Researcher: The starting design is a 91-residue minibinder against small ribosomal subunit protein uS15 from Campylobacter jejuni.

The target is: MALDSAKKAEIVAKFAKKPGDTGSTEVQVALLTARIAELTEHLKIYKKDFSSRLGLLKLVGQRKRLLSYLKRKDYNSYSKLITELNLRDK

The binder starts as: SEEQERELLKMAILLVLEDEEEDEEDIEEEADERVEKQMEFLDSVDEMPEEEDEDVVEKLEEMADEIEDETHAILIFLIKLLVEERIEERQ

How does it sit?

Modeller: Binder helix 1 lies along target F50, L54 and L57, while helix 4 covers target L43, L56 and V60 and pairs glutamates with basic residues. The binder's stretch from A64 to E70 holds target R88. All structures and outcomes here come from computation, not experiment. Each variant is built on and compared with the reference, the best design so far.

Researcher: Are Q4E, E52R and F77R worth making in the binder?

Modeller: Probably not; binding is predicted to fall sharply. In the reference, Q4 touches target F50, E52 has no lasting partner, and F77 rests against target T40, L43, K44 and L56. The variant cannot be placed reliably. Charge on that partly hydrophobic patch is a plausible cause, though not isolated.

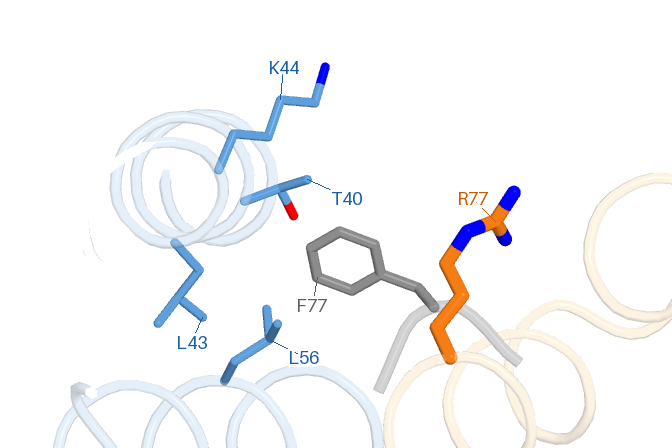
F77R beside target T40, L43, K44 and L56, with the old side chain gray, the new orange and target residues blue. Only one of the repeated predictions is pictured each time, with dashes for its possible hydrogen bonds; only those that persist from model to model count as bonds in the text.

Researcher: How would Q4S with E84Q change the interaction?

Modeller: It would be expected to weaken it greatly. Serine gives up target F50, and neutral glutamine still touches target K47 but loses the salt bridge. Either loss could matter.

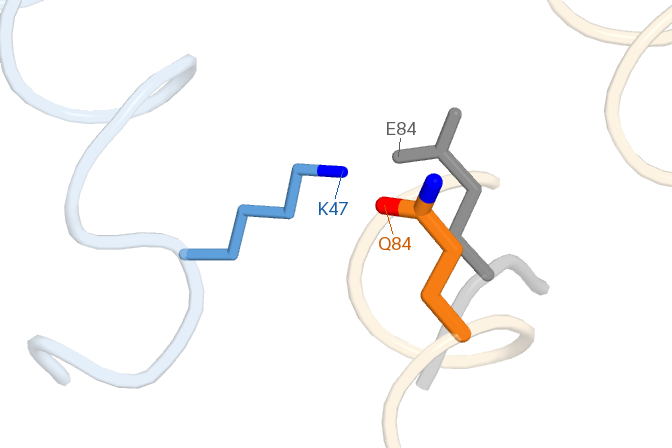
E84Q beside target K47.

Researcher: What verdict would you give M11I with F77M?

Modeller: Very unfavourable; predicted binding drops steeply. M11 covers target L54 and L57, and F77 the patch around target L43, but the variant has no dependable placement. Both replacements are hydrophobic, so shape may matter too.

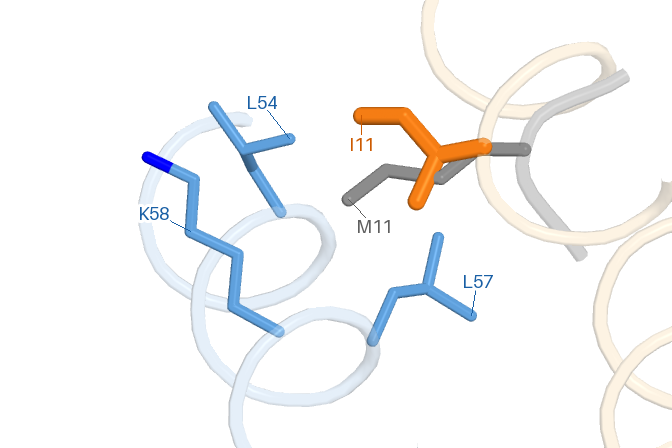
M11I beside target L54, L57 and K58.

Researcher: Is L8V with I67A a gain or a loss?

Modeller: A predicted gain, and it becomes the reference. The smaller V8 keeps target F50 and R53 but releases L54 and L57, while A67 retains the backbone hydrogen bond to target R88. Binder E18 and E68 gain salt bridges to target K64 and K90, which may outweigh one lost to target K48.

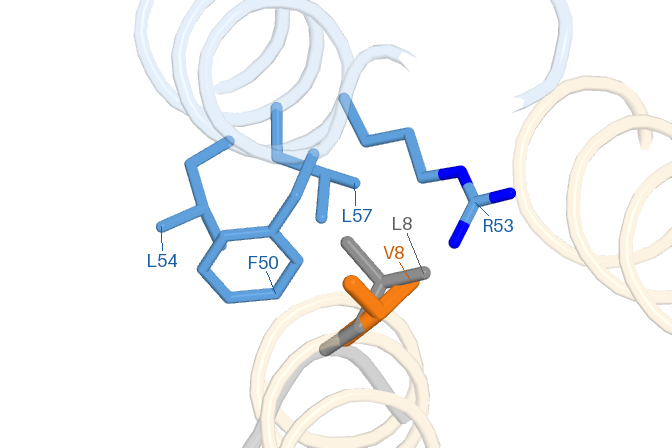
L8V beside target F50, R53, L54 and L57.

Researcher: With V8Y, L15N and I74Y, is binding tighter or looser?

Modeller: Slightly tighter, as modelled, so all three carry forward. Y8 recovers target L54 and L57. N15 stays against target G61 and trades packing on L57 for a hydrogen bond to its backbone. Y74 keeps target L56 and V60, reaches I36 and hydrogen bonds to T40. The small gain cannot be assigned to any one substitution.

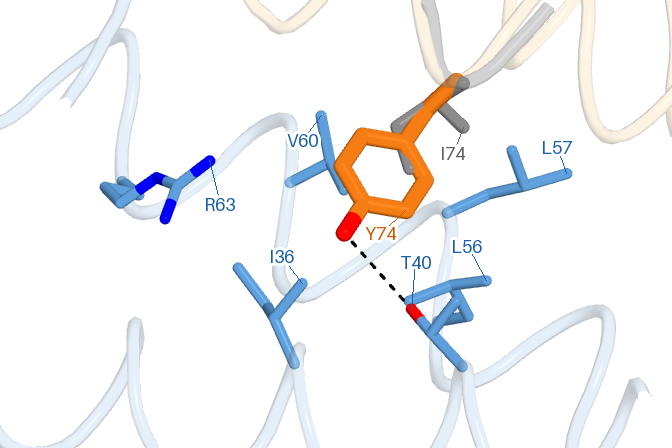
I74Y beside target I36, T40, L56 and V60.

Researcher: Are Y8L and L81E worth making?

Modeller: Probably not; weaker binding is predicted. Leucine at 8 touches the same target residues as tyrosine. Position 81 exchanges packing on target K47 for a salt bridge to target R53, which may not repay the cost of taking a carboxylate out of water.

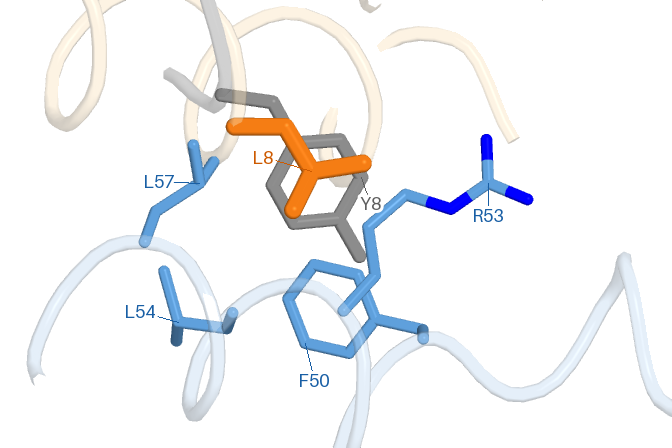
Y8L beside target F50, R53, L54 and L57.

Researcher: What would M11D alone do to the interaction?

Modeller: It is predicted to weaken it severely. Methionine lies across target L54, L57 and K58, whereas aspartate yields no trustworthy arrangement. A short, charged side chain probably suits those leucines poorly, even with a lysine nearby.

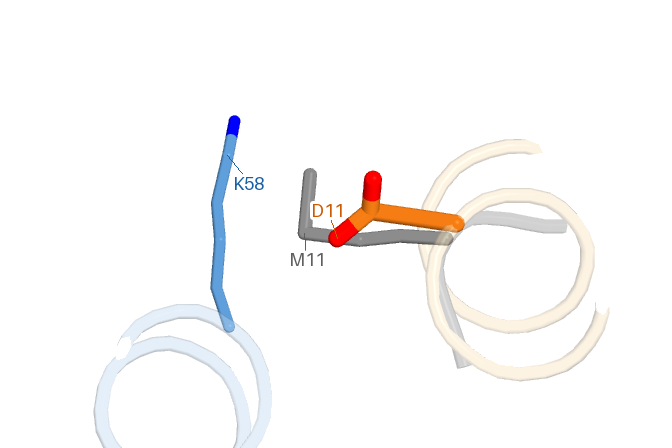
M11D near target K58, with the old binder laid onto the new pose.

Researcher: What is your verdict on M11G, A64W and L78N?

Modeller: Unfavourable; computed binding goes down. G11 loses methionine's packing and N78 loses leucine's contact with target R53, each now only grazing target L57. W64 keeps the backbone hydrogen bond to target R88. Reduced hydrophobic cover is a likely explanation.

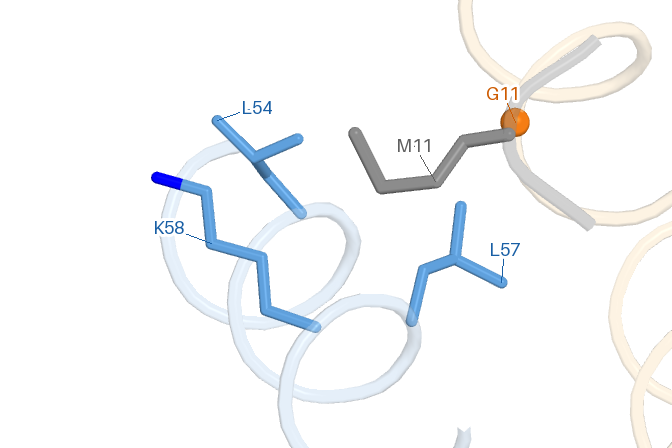
M11G beside target L54, L57 and K58.

Researcher: Do A67D and L81D amount to a gain or a loss?

Modeller: A large predicted loss. In the reference, A67 only brushes target R88 and L81 leans on target K47. No convincing complex emerges for the variant, so its contacts offer no explanation, but adding acid near basic residues is apparently not enough.

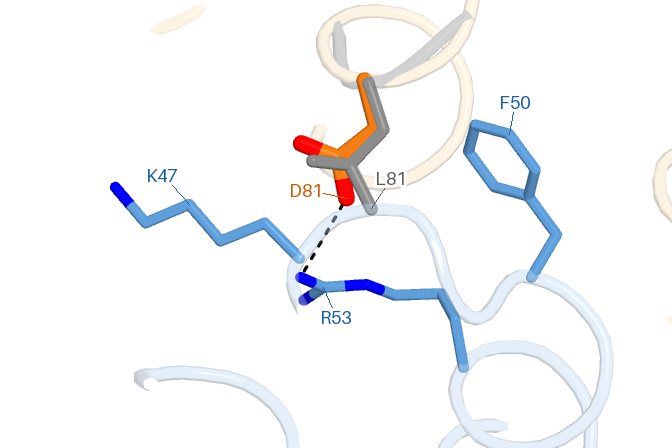
L81D near target K47, F50 and R53, with the old binder laid onto the new pose.

Researcher: Does the variant with M11S, E20W and E66W bind more tightly or more loosely?

Modeller: More loosely, by prediction. Serine keeps target L57 but loses L54 and K58. Like the glutamates they replace, W20 has no regular partner and W66 just skims target R88. The shortened side chain at 11 is again a suspect.

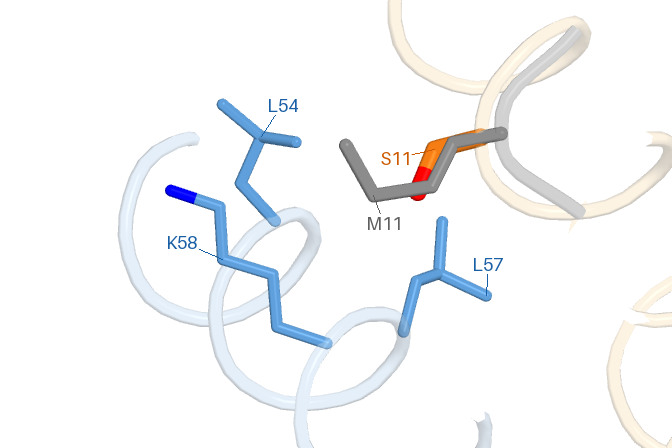
M11S beside target L54, L57 and K58.

Researcher: Is it worth combining E70Q, T71L and Y74I?

Modeller: Probably not; a steep fall in binding is expected. E70 forms salt bridges with target R63 and R88 and hydrogen bonds to the R88 backbone. T71 touches target K64, and Y74 spans target I36, T40, L56 and V60. The variant's placement is uncertain. Neutralising E70 could be costly, but its share is unknown.

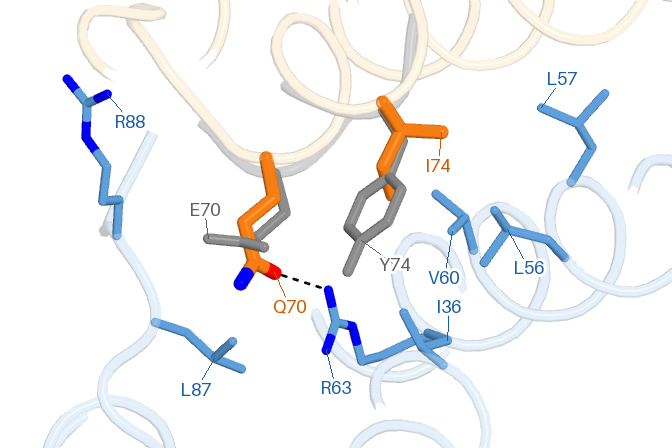
Y74I and E70Q beside target I36, L56, V60, R63, L87 and R88.

Researcher: How would Y8Q affect the interaction?

Modeller: It is predicted to strengthen it, and this variant becomes the reference. Tyrosine touches target F50, R53, L54 and L57, while glutamine concentrates on R53, lying against it and hydrogen bonding to it. Binder A12 also gains contact with target L57, and binder L81 with target R53. A slimmer, polar residue may let its neighbours settle closer.

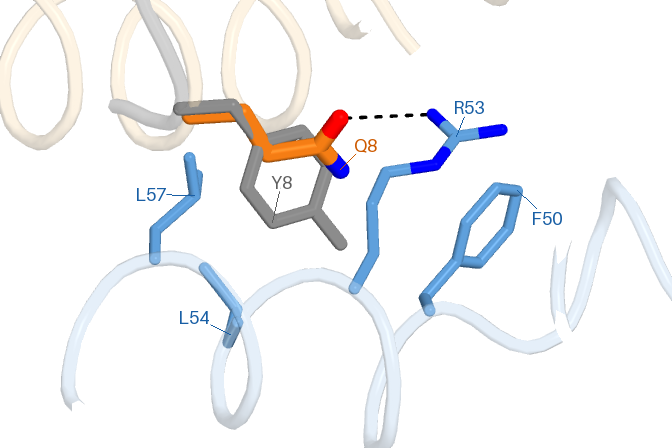
Y8Q beside target F50, R53, L54 and L57.

Researcher: How do you judge I13N, Y74T and L82I?

Modeller: Strongly unfavourable for modelled binding. T74 keeps target L56 and V60 but loses I36 and T40. Position 13 still has no consistent partner, and I82 makes fuller contact with target R53. The whole binder shifts, and its Q8 loses target R53. Shortening residue 74 may contribute, as may disturbing the binder's own fold.

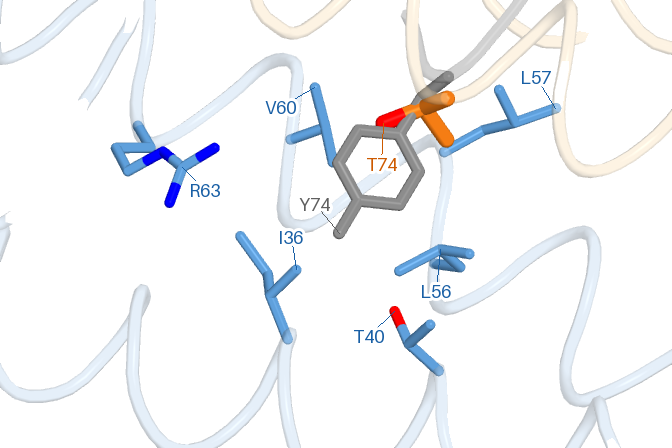
Y74T beside target I36, T40, L56 and V60.

Researcher: Is N15L by itself a gain or a loss?

Modeller: A loss, according to the prediction. Leucine touches target V60 and G61, but its side chain cannot make asparagine's hydrogen bond to the target L57 backbone. That bond seems worth more than extra hydrophobic contact, although binder E18 also loses its salt bridge to target R65.

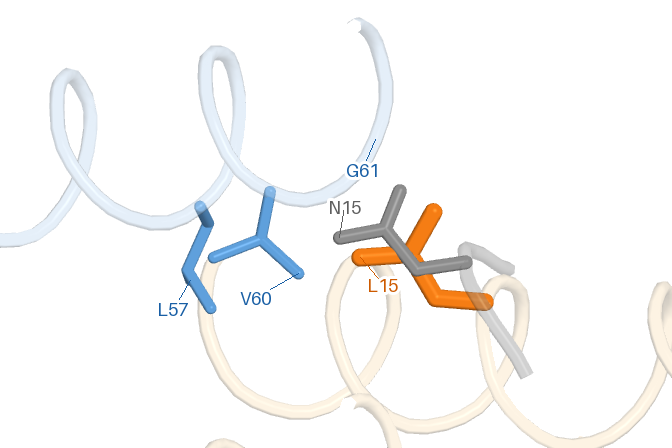
N15L beside target L57, V60 and G61.

Researcher: Do E2D, N15L and Y74I tighten or loosen binding?

Modeller: They are expected to loosen it. Position 2 has no stable target contact either way, and L15 again lacks the backbone bond. I74 touches target L56, L57 and V60 but gives up I36 and T40. Since N15L alone is unfavourable, the cost of Y74I is unclear.

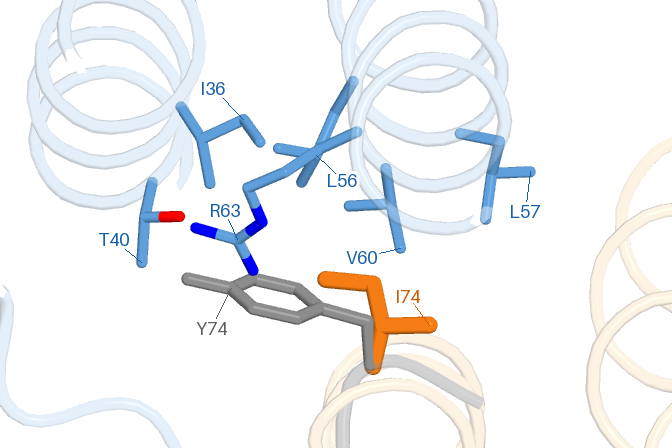
Y74I beside target I36, T40, L56, L57 and V60.

Researcher: Are A64Y and L81E worthwhile?

Modeller: Probably not; binding is predicted to decline. Y64 preserves the backbone hydrogen bond to target R88. E81 replaces leucine's packing on target K47 and R53 with salt bridges to both. This site may prefer a nonpolar partner for their long carbon stems, though L81E never appears alone.

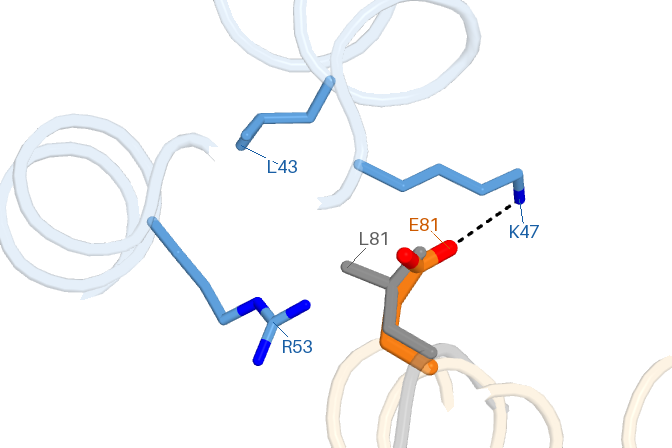
L81E beside target L43, K47 and R53.

Researcher: Which design is best overall?

Modeller: The one carrying L8Q, L15N, I67A and I74Y, predicted to bind far better than the start, with a confidently modelled interface.

Its sequence is: SEEQEREQLKMAILNVLEDEEEDEEDIEEEADERVEKQMEFLDSVDEMPEEEDEDVVEKLEEMADEAEDETHAYLIFLIKLLVEERIEERQ

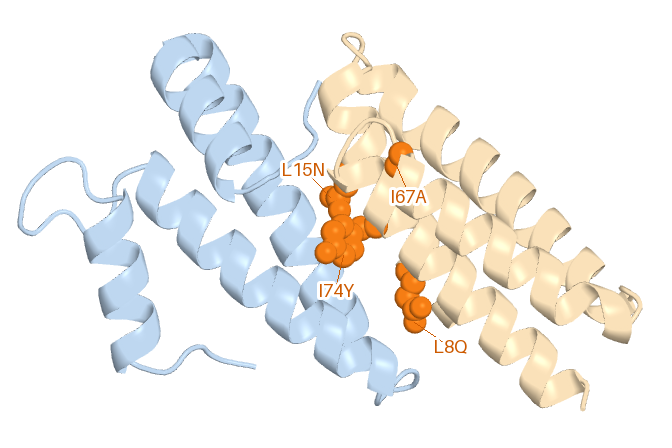
The final complex, with the target pale blue, the binder pale orange and side chains that differ from the start as orange spheres.

Researcher: What does this target want from a binder?

Modeller: The predictions favour hydrophobic cover with well-placed hydrogen bonds. On binder helix 1, that means methionine at 11 over target L54 and L57, glutamine at 8 for target R53, and asparagine at 15 for the target L57 backbone. Single substitutions support each of these.

On binder helix 4, where the evidence comes from combined substitutions, they favour tyrosine at 74 reaching target I36 and T40, phenylalanine at 77 against target L43 and L56, and leucine at 81 along target K47 and R53. Around that core, binder E70 pairs with target R63 and R88, and binder E84 with target K47.

They argue against shrinking residue 11 or 74, putting charge at 11, 77 or 81, and neutralising E70 or E84. Adding aromatic bulk at binder positions 20, 64 or 66 shows no sign of helping.